# Side-chain choices in a nanobody against a copper chaperone

The starting design is a nanobody (VHH) that sets all three of its CDR loops against a flowering-plant cytochrome c oxidase copper chaperone.

Target sequence: MGNAASVTSDAPDSAEEAGQAPAADTKPKKKICCACPDTKKLRDECIVQHGEDACGKWIEAHRQCLRAEGFKV

Starting design: EVQLVESGGGLVQPGGSLTLSCAASGFTISYSLMAWYRQAPGKKRELVAGITDGGSTGYMDSVKGRFTISRDNAKNSVYLQMNSLRAEDTAVYYCAAVYDYDDGLELYWGQGTLVTVSS

In silico complex, binder last:
Amino acid sequence: MGNAASVTSDAPDSAEEAGQAPAADTKPKKKICCACPDTKKLRDECIVQHGEDACGKWIEAHRQCLRAEGFKV
Amino acid sequence: EVQLVESGGGLVQPGGSLTLSCAASGFTISYSLMAWYRQAPGKKRELVAGITDGGSTGYMDSVKGRFTISRDNAKNSVYLQMNSLRAEDTAVYYCAAVYDYDDGLELYWGQGTLVTVSS
């Protein structure tokens, strides 16, 4: 049997659709590896210098940019 | 299928050197932050060295000046040159690639290669 991943999404938001319109199907125009290059650079520079545990601000900033580009992060 | 395969670990005396290699397949490392982590028994896994897709590097304080990370995108490989090894460097070393997925930051991990520094 394969190894269990230690990563989990344990914050299930059981909130029902709160009357939202159907999700706009906003497909990202770029691959996720290549979207938001400015925030990616800042995140990655922080991680290499300080470790990911110290870089939550930059990780979240990159996530927010990816969300604006249509990625479900 | 994504794989990271580490090699080069072994038993070495204090003051010795080893070169770890990590061969990636199933993706190109050209756009990824690549890293080496290590885990000693009873300890949390810790970042040892990282190298961005642009070539910028970082090292944990205890290995600065002794370890050098490098990448060769043409061979889809990452290396860790370890010099002046000490007993506290004993650990399983893991190659990792940072990758963004829909549910957040993801790392691909290799199987690990054991480095033992003992007299």
């Amino acid at each position: 049997m394969g190894n269990a991943a230690s990563v989990t999404s344990d914050a299930p938001d059981s909130a029902e659709e709160a009357g939202q319109a159907p999700a706009a199907d906003t497909k990202p125009k770029k691959k996720i590896c290549c979207a938001c290059p400015d925030t990616k650079k800042l995140r990655d520079e922080c991680i290499v210098q300080h470790g990911e545990d110290a870089c939550g601000k930059w990780i979240e900033a990159h996530r927010q940019c990816l969300r604006a580009e249509g990625f479900k992060v | 299928e994504v794989q990271l395969v580490e090699s080069g670990g072994g038993l070495v005396q204090p003051g010795g050197s080893l070169t770890l290699s990590c061969a990636a397949s199933g993706f190109t490392i050209s756009y990824s932050l690549m890293a080496w982590y290590r885990q000693a028994p009873g300890k949390k896994r810790e970042l040892v060295a990282g190298i961005t897709d642009g070539g910028s590097t970082g090292y944990m304080d205890s290995v600065k000046g002794r370890f050098t990370i490098s990448r060769d995108n043409a061979k889809n490989s990452v290396y860790l040159q370890m010099n002046s090894l000490r007993a506290e460097d004993t650990a399983v070393y893991y190659c990792a690639a940072v990758y963004d997925y829909d549910d957040g930051l993801e790392l691909y991990w290799g199987q690990g290669t054991l480095v033992t520094v003992s007299s």

Residues are numbered sequentially along each chain, not by an antibody scheme. Every structure and binding effect here is inferred by computation rather than observed.

The binder's Leu33 and CDR2 lie along the target's helical stretch from Lys40 to Gln49. Binder Tyr31 and Asp100 meet the target loop from Ile32 to Cys34, and framework Tyr37 hydrogen-bonds to target Glu52. Each candidate is made from the incumbent, the best design up to that point, and compared with it.

## 1. Leu105Asp and Glu106Lys

In CDR3, Leu105 grazes target Arg43 and Arg63, while Glu106 has no lasting contact. What do Leu105Asp and Glu106Lys do together?

Result: Predicted binding is essentially unchanged, and neither edit is kept. Asp105 only brushes target Ile59 and Arg63, and Lys106 finds no steady partner, so the new charges probably contribute little.

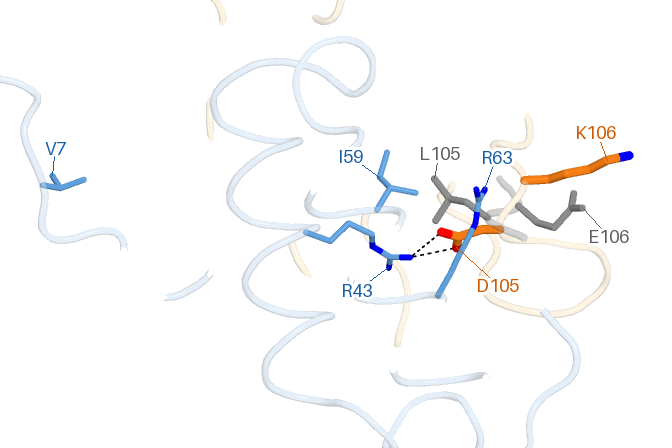
Leu105Asp and Glu106Lys near target Arg43, Ile59 and Arg63, with old side chains gray, new ones orange and target residues blue. In every panel, a dashed line is a polar contact in that particular model; some don't hold up in repeat predictions, and the text doesn't count them.

## 2. Leu105Tyr

Leu105 still sits loosely by target Arg43 and Arg63. How does the larger, aromatic side chain of Leu105Tyr fare?

Result: The incumbent stays, with predicted binding about the same. Tyr105 rests against target Glu52 and Ile59 and hydrogen-bonds to the glutamate. Binder Tyr37 loses its own bond to that glutamate, so gain and loss may cancel.

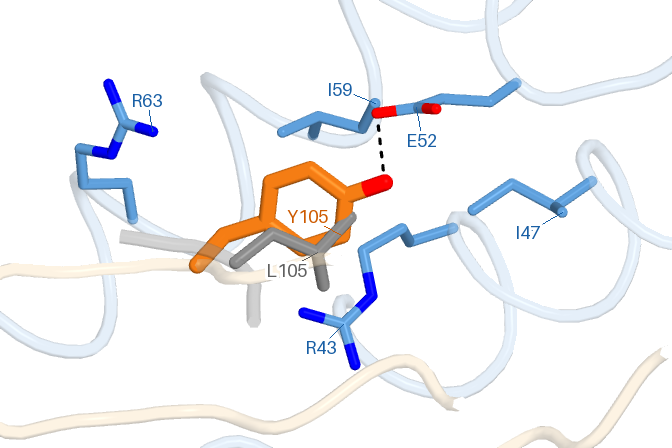
Leu105Tyr among target Arg43, Glu52, Ile59 and Arg63.

## 3. Tyr101Ile

Tyr101 in CDR3 makes glancing contact with target Ile32 and Val73. What happens when Tyr101Ile removes its ring?

Result: Predicted binding is largely unchanged, and the edit is dropped. Ile101 skims the same residues, suggesting that the ring does little in this design. Binder Ser56 loses its hydrogen bond to target Glu45 without evident cost.

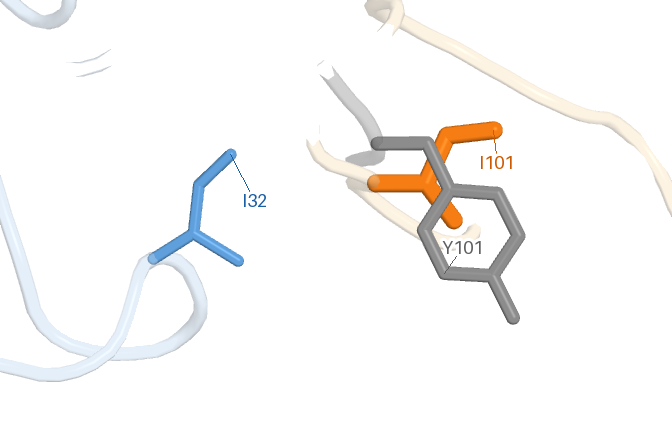
Tyr101Ile beside target Ile32.

## 4. Asp102Ser

Asp102 in CDR3 lightly touches Lys72 and Val73 at the target's C-terminus. Does removing its charge with Asp102Ser matter?

Result: With predicted binding about level, the incumbent remains. The pose shifts, Ser102 grazes target Arg63 and Val73, and binder Leu105 settles against target Glu52. The charge seems dispensable at this stage.

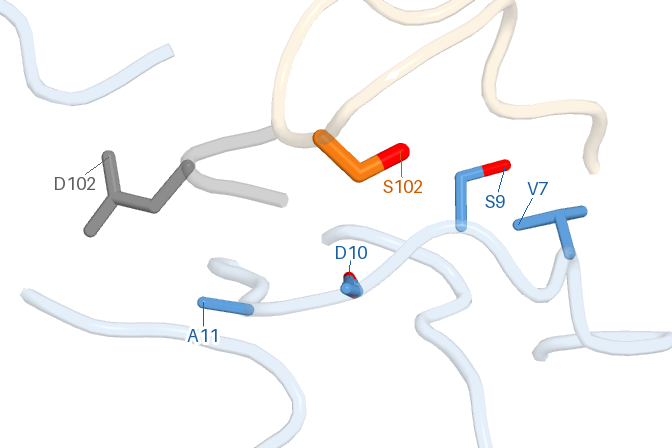
Asp102Ser with target Val7, Ser9, Asp10 and Ala11, the old binder overlaid on the new pose.

## 5. Ser56Ile

Ser56 in CDR2 hydrogen-bonds to target Glu45. What follows when Ser56Ile makes this position hydrophobic?

Result: Predicted binding is roughly unchanged, and serine stays. Ile56 gives up the bond and only brushes target Val48, while binder Thr57 loses its backbone hydrogen bond to target Gln49. These bonds may be worth little, perhaps because water can replace them.

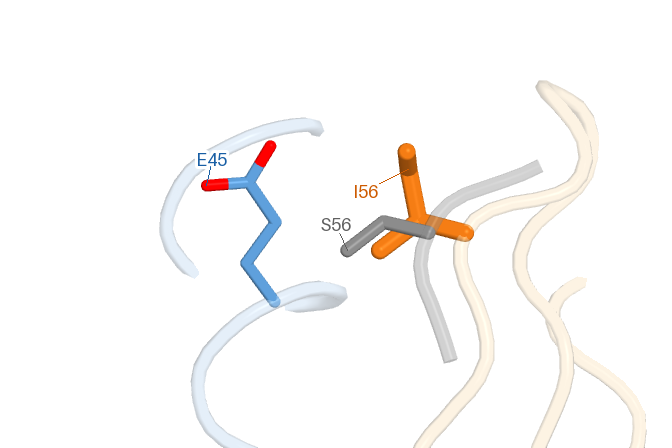
Ser56Ile beside target Glu45.

## 6. Tyr59Phe and Leu107Phe

Tyr59 in CDR2 just reaches target Val48, and Leu107 in CDR3 has no stable contact. What is the effect of Tyr59Phe with Leu107Phe?

Result: Predicted binding is improved, and this candidate becomes the incumbent. Phe107 lies against target Glu52, while Phe59 remains marginal. Binder Leu47, Thr52 and Leu105 gain packing with target Val48, Glu45 and Arg43, respectively. A closer overall fit is the likely reason, though neither edit can be credited alone.

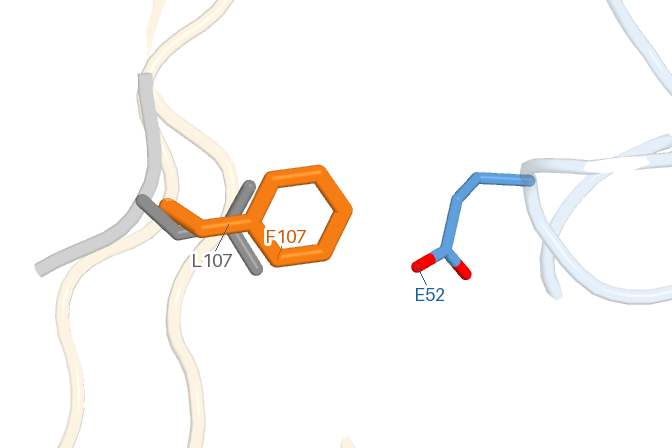
Leu107Phe beside target Glu52.

## 7. Leu33Phe

Leu33 in CDR1 nestles against Asp44, Ile47 and Val48 on the target helix. How does this site respond to Leu33Phe?

Result: Predicted binding is sharply reduced, so leucine stays. The binder can no longer be placed reliably, leaving its contacts unknown. A rigid ring may be too bulky for the space that leucine fills.

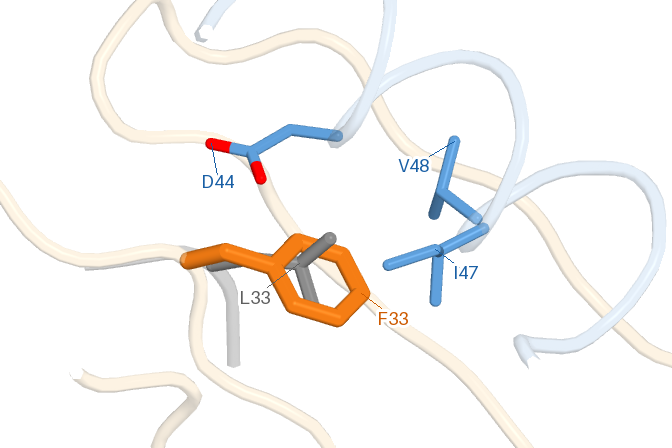
Leu33Phe with target Asp44, Ile47 and Val48.

## 8. Leu33His and Tyr101Gly

Leu33His puts a polar ring where leucine meets target Asp44, Ile47 and Val48, and Tyr101Gly removes a side chain that grazes target Ile32. How does the pair fare?

Result: The pair is rejected, with predicted binding greatly reduced and no dependable pose. Histidine may fit the helix poorly, and glycine may loosen CDR3, but their effects cannot be separated.

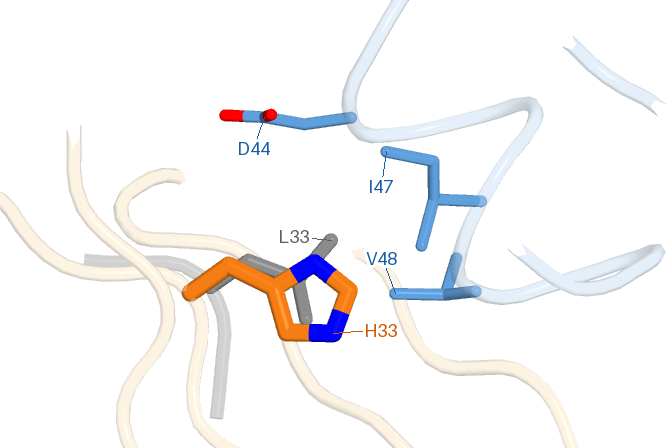
Leu33His with target Asp44, Ile47 and Val48.

## 9. Leu105Tyr with Phe59 and Phe107 present

In the current incumbent, Leu105 lies against target Arg43 and Ile59. What does Leu105Tyr do in this setting?

Result: This time predicted binding is improved, and the edit carries forward. Tyr105 again meets target Ile59 and Glu52 and hydrogen-bonds to the latter, but now nothing is lost elsewhere. The tyrosine's value apparently depends on the residues around it.

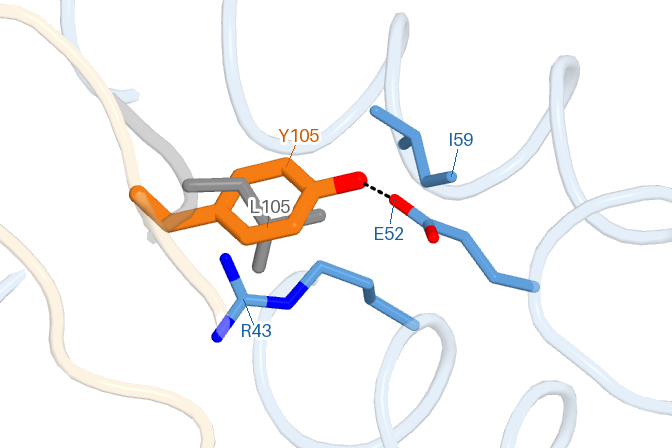
Leu105Tyr with target Arg43, Glu52 and Ile59, the old binder overlaid on the new pose.

## 10. Tyr31Lys

Tyr31 in CDR1 covers target Cys33 and Cys34, and its backbone hydrogen-bonds to target Lys40. What comes of Tyr31Lys?

Result: Predicted binding is reduced, and tyrosine stays. Lys31 keeps the backbone bond but leaves the cysteines, and new CDR3 contacts with target Lys29, Lys31 and Ile32 do not compensate. The lost ring packing is the likely cost.

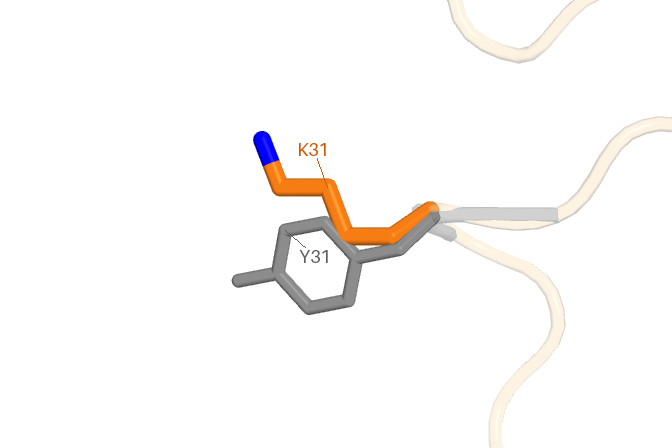
Tyr31Lys, the old binder overlaid on the new pose, with no target residue near enough to draw.

## 11. Tyr99Leu

Tyr99 in CDR3 has no persistent contact with the target. Does Tyr99Leu make a difference?

Result: Predicted binding is greatly improved, giving a new incumbent. Leu99 itself only grazes target Lys31, too little to explain the gain. Elsewhere, binder Gly26 forms a backbone hydrogen bond to that lysine, binder Asp100 bonds backbone to backbone with target Ile32, and binder Tyr101 meets target Lys29. The smaller side chain may let the target loop settle closer.

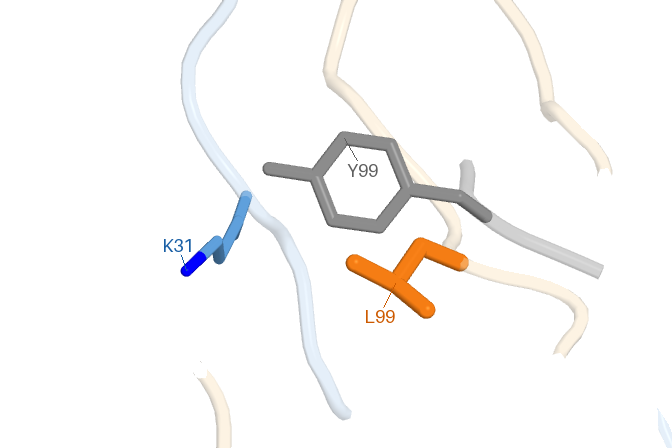
Tyr99Leu beside target Lys31.

## 12. Asp53Ser

Asp53 in CDR2 forms a salt bridge with target Lys40 but also sits near the negative target Asp44. What is the net effect of Asp53Ser?

Result: Aspartate stays, since predicted binding is practically unchanged. Ser53 has only faint contact with target Lys40. Removing an attraction and a repulsion together plausibly evens out.

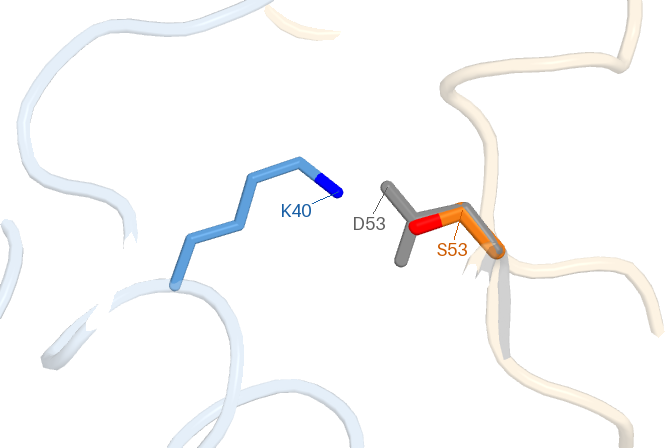
Asp53Ser beside target Lys40.

## 13. Asp100Tyr and Tyr101His

In CDR3, Asp100 holds target Ile32 through packing and a backbone bond, and forms a salt bridge with target Arg43. Binder Tyr101 lies along target Lys29, Lys30 and Lys31. How do Asp100Tyr and Tyr101His fare together?

Result: Predicted binding is strongly reduced, and both edits are discarded. Tyr100 contacts target Ile32 and Cys33 and hydrogen-bonds to Arg43, but the salt bridge and backbone bond disappear. His101 merely brushes target Ile32, and binder Gly26, Ser56 and Asp102 also lose contacts. Either edit could be loosening the hold on the target loop.

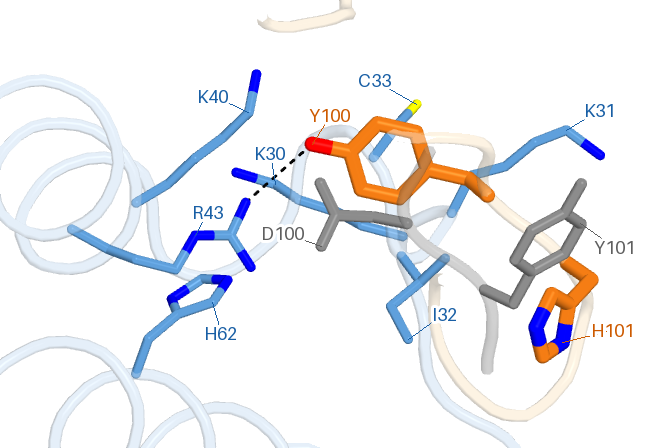
Asp100Tyr and Tyr101His with target Lys30 to Cys33 and Arg43.

## 14. Thr52Arg

Thr52 in CDR2 sits against target Asp44, Glu45 and Val48. What does Thr52Arg do beside these two acids?

Result: Despite the complementary charge, predicted binding is reduced, and threonine stays. Arg52 contacts target Lys41, Asp44 and Glu45 without forming a salt bridge, and leaves Val48. Binder Ser56 and Thr57 lose their hydrogen bonds, suggesting that the long side chain disturbs the fit of CDR2.

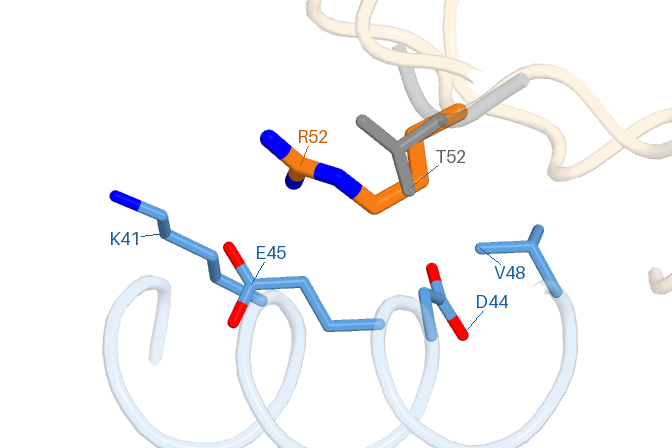
Thr52Arg among target Lys41, Asp44, Glu45 and Val48.

## 15. Tyr31Gln and Phe107His

Binder Tyr31 rests on target Cys33 and Cys34, and binder Phe107 on target Glu52. What happens with the more polar pair Tyr31Gln and Phe107His?

Result: The incumbent holds, as predicted binding is greatly reduced. Gln31 keeps only the backbone bond to target Lys40, and His107 trades packing for a hydrogen bond to target Glu52. Binder Thr28 replaces Gly26 in bonding to target Lys31, while binder Ser56 and Asp102 lose some packing. Uncovering the cysteines probably hurts, as with Tyr31Lys, but His107 may share the blame.

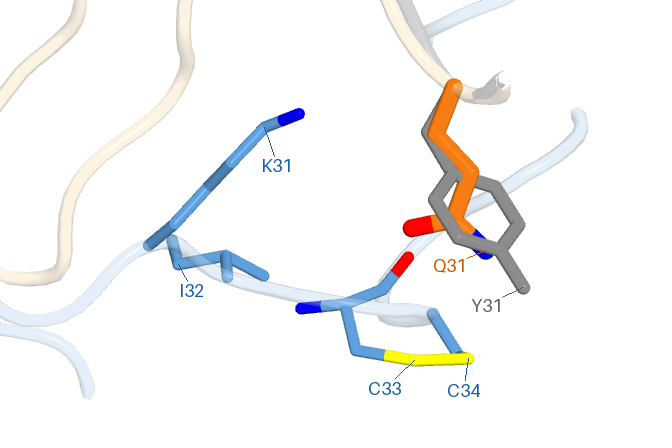
Tyr31Gln with target Lys31, Ile32, Cys33 and Cys34.

## 16. Asp103Ser

Asp103 in CDR3 skirts target Lys29, Lys72 and Val73. What does the neutral side chain of Asp103Ser change?

Result: Predicted binding is reduced, and the edit is dropped. Ser103 has no steady contact, and the pose shifts. Binder Asp102 gains a backbone bond with target Val73, but the Gly26, Asp100 and Tyr101 contacts that came with Tyr99Leu vanish. The aspartate's charge may help keep the lysine-rich target loop in position.

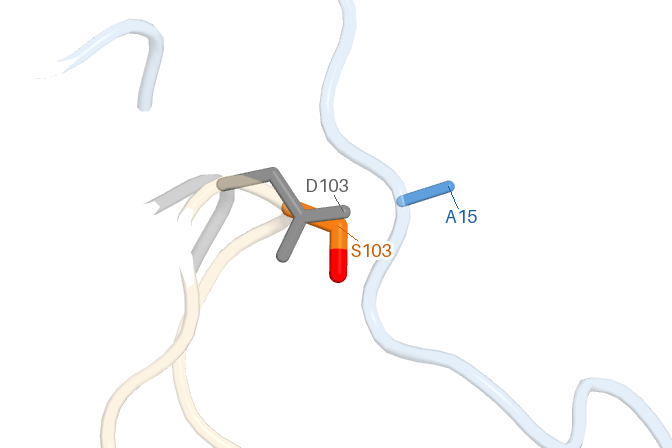
Asp103Ser with target Ala15, the old binder overlaid on the new pose.

## The final design and what the target wants

Candidate 11 is the best overall. It carries Tyr59Phe, Tyr99Leu, Leu105Tyr and Leu107Phe, and its predicted binding is greatly improved over the start, with a confidently modelled interface.

Final sequence: EVQLVESGGGLVQPGGSLTLSCAASGFTISYSLMAWYRQAPGKKRELVAGITDGGSTGFMDSVKGRFTISRDNAKNSVYLQMNSLRAEDTAVYYCAAVLDYDDGYEFYWGQGTLVTVSS

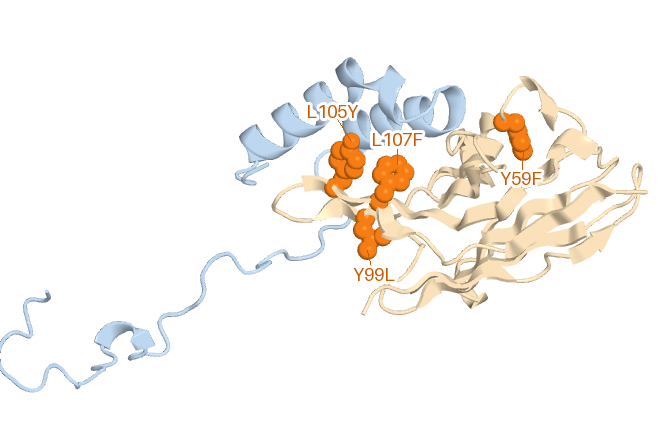
The final complex, with the target pale blue, the binder pale orange and side chains that differ from the start as orange spheres.

Along the target helix, the predictions favor modestly sized side chains: binder Leu33 against target Asp44, Ile47 and Val48, with binder Thr52 alongside. Around target Glu52 and Ile59 they favor aromatic rings, with binder Tyr105 helping once Phe59 and Phe107 are present. Binder positions 53 and 56 appear more forgiving.

At the target loop, the predictions favor the binder's Tyr31 ring over the cysteines, leucine rather than tyrosine at position 99, and an acidic CDR3. Binder Asp100 links target Ile32 and Arg43, while binder Tyr101, Asp102 and Glu106 engage the loop's lysines, with Asp103 nearby.

The predictions argue against bulky replacements at binder positions 33 and 52, flexible polar side chains at 31, replacing Asp100 and Tyr101 together, and removing the charge at 103.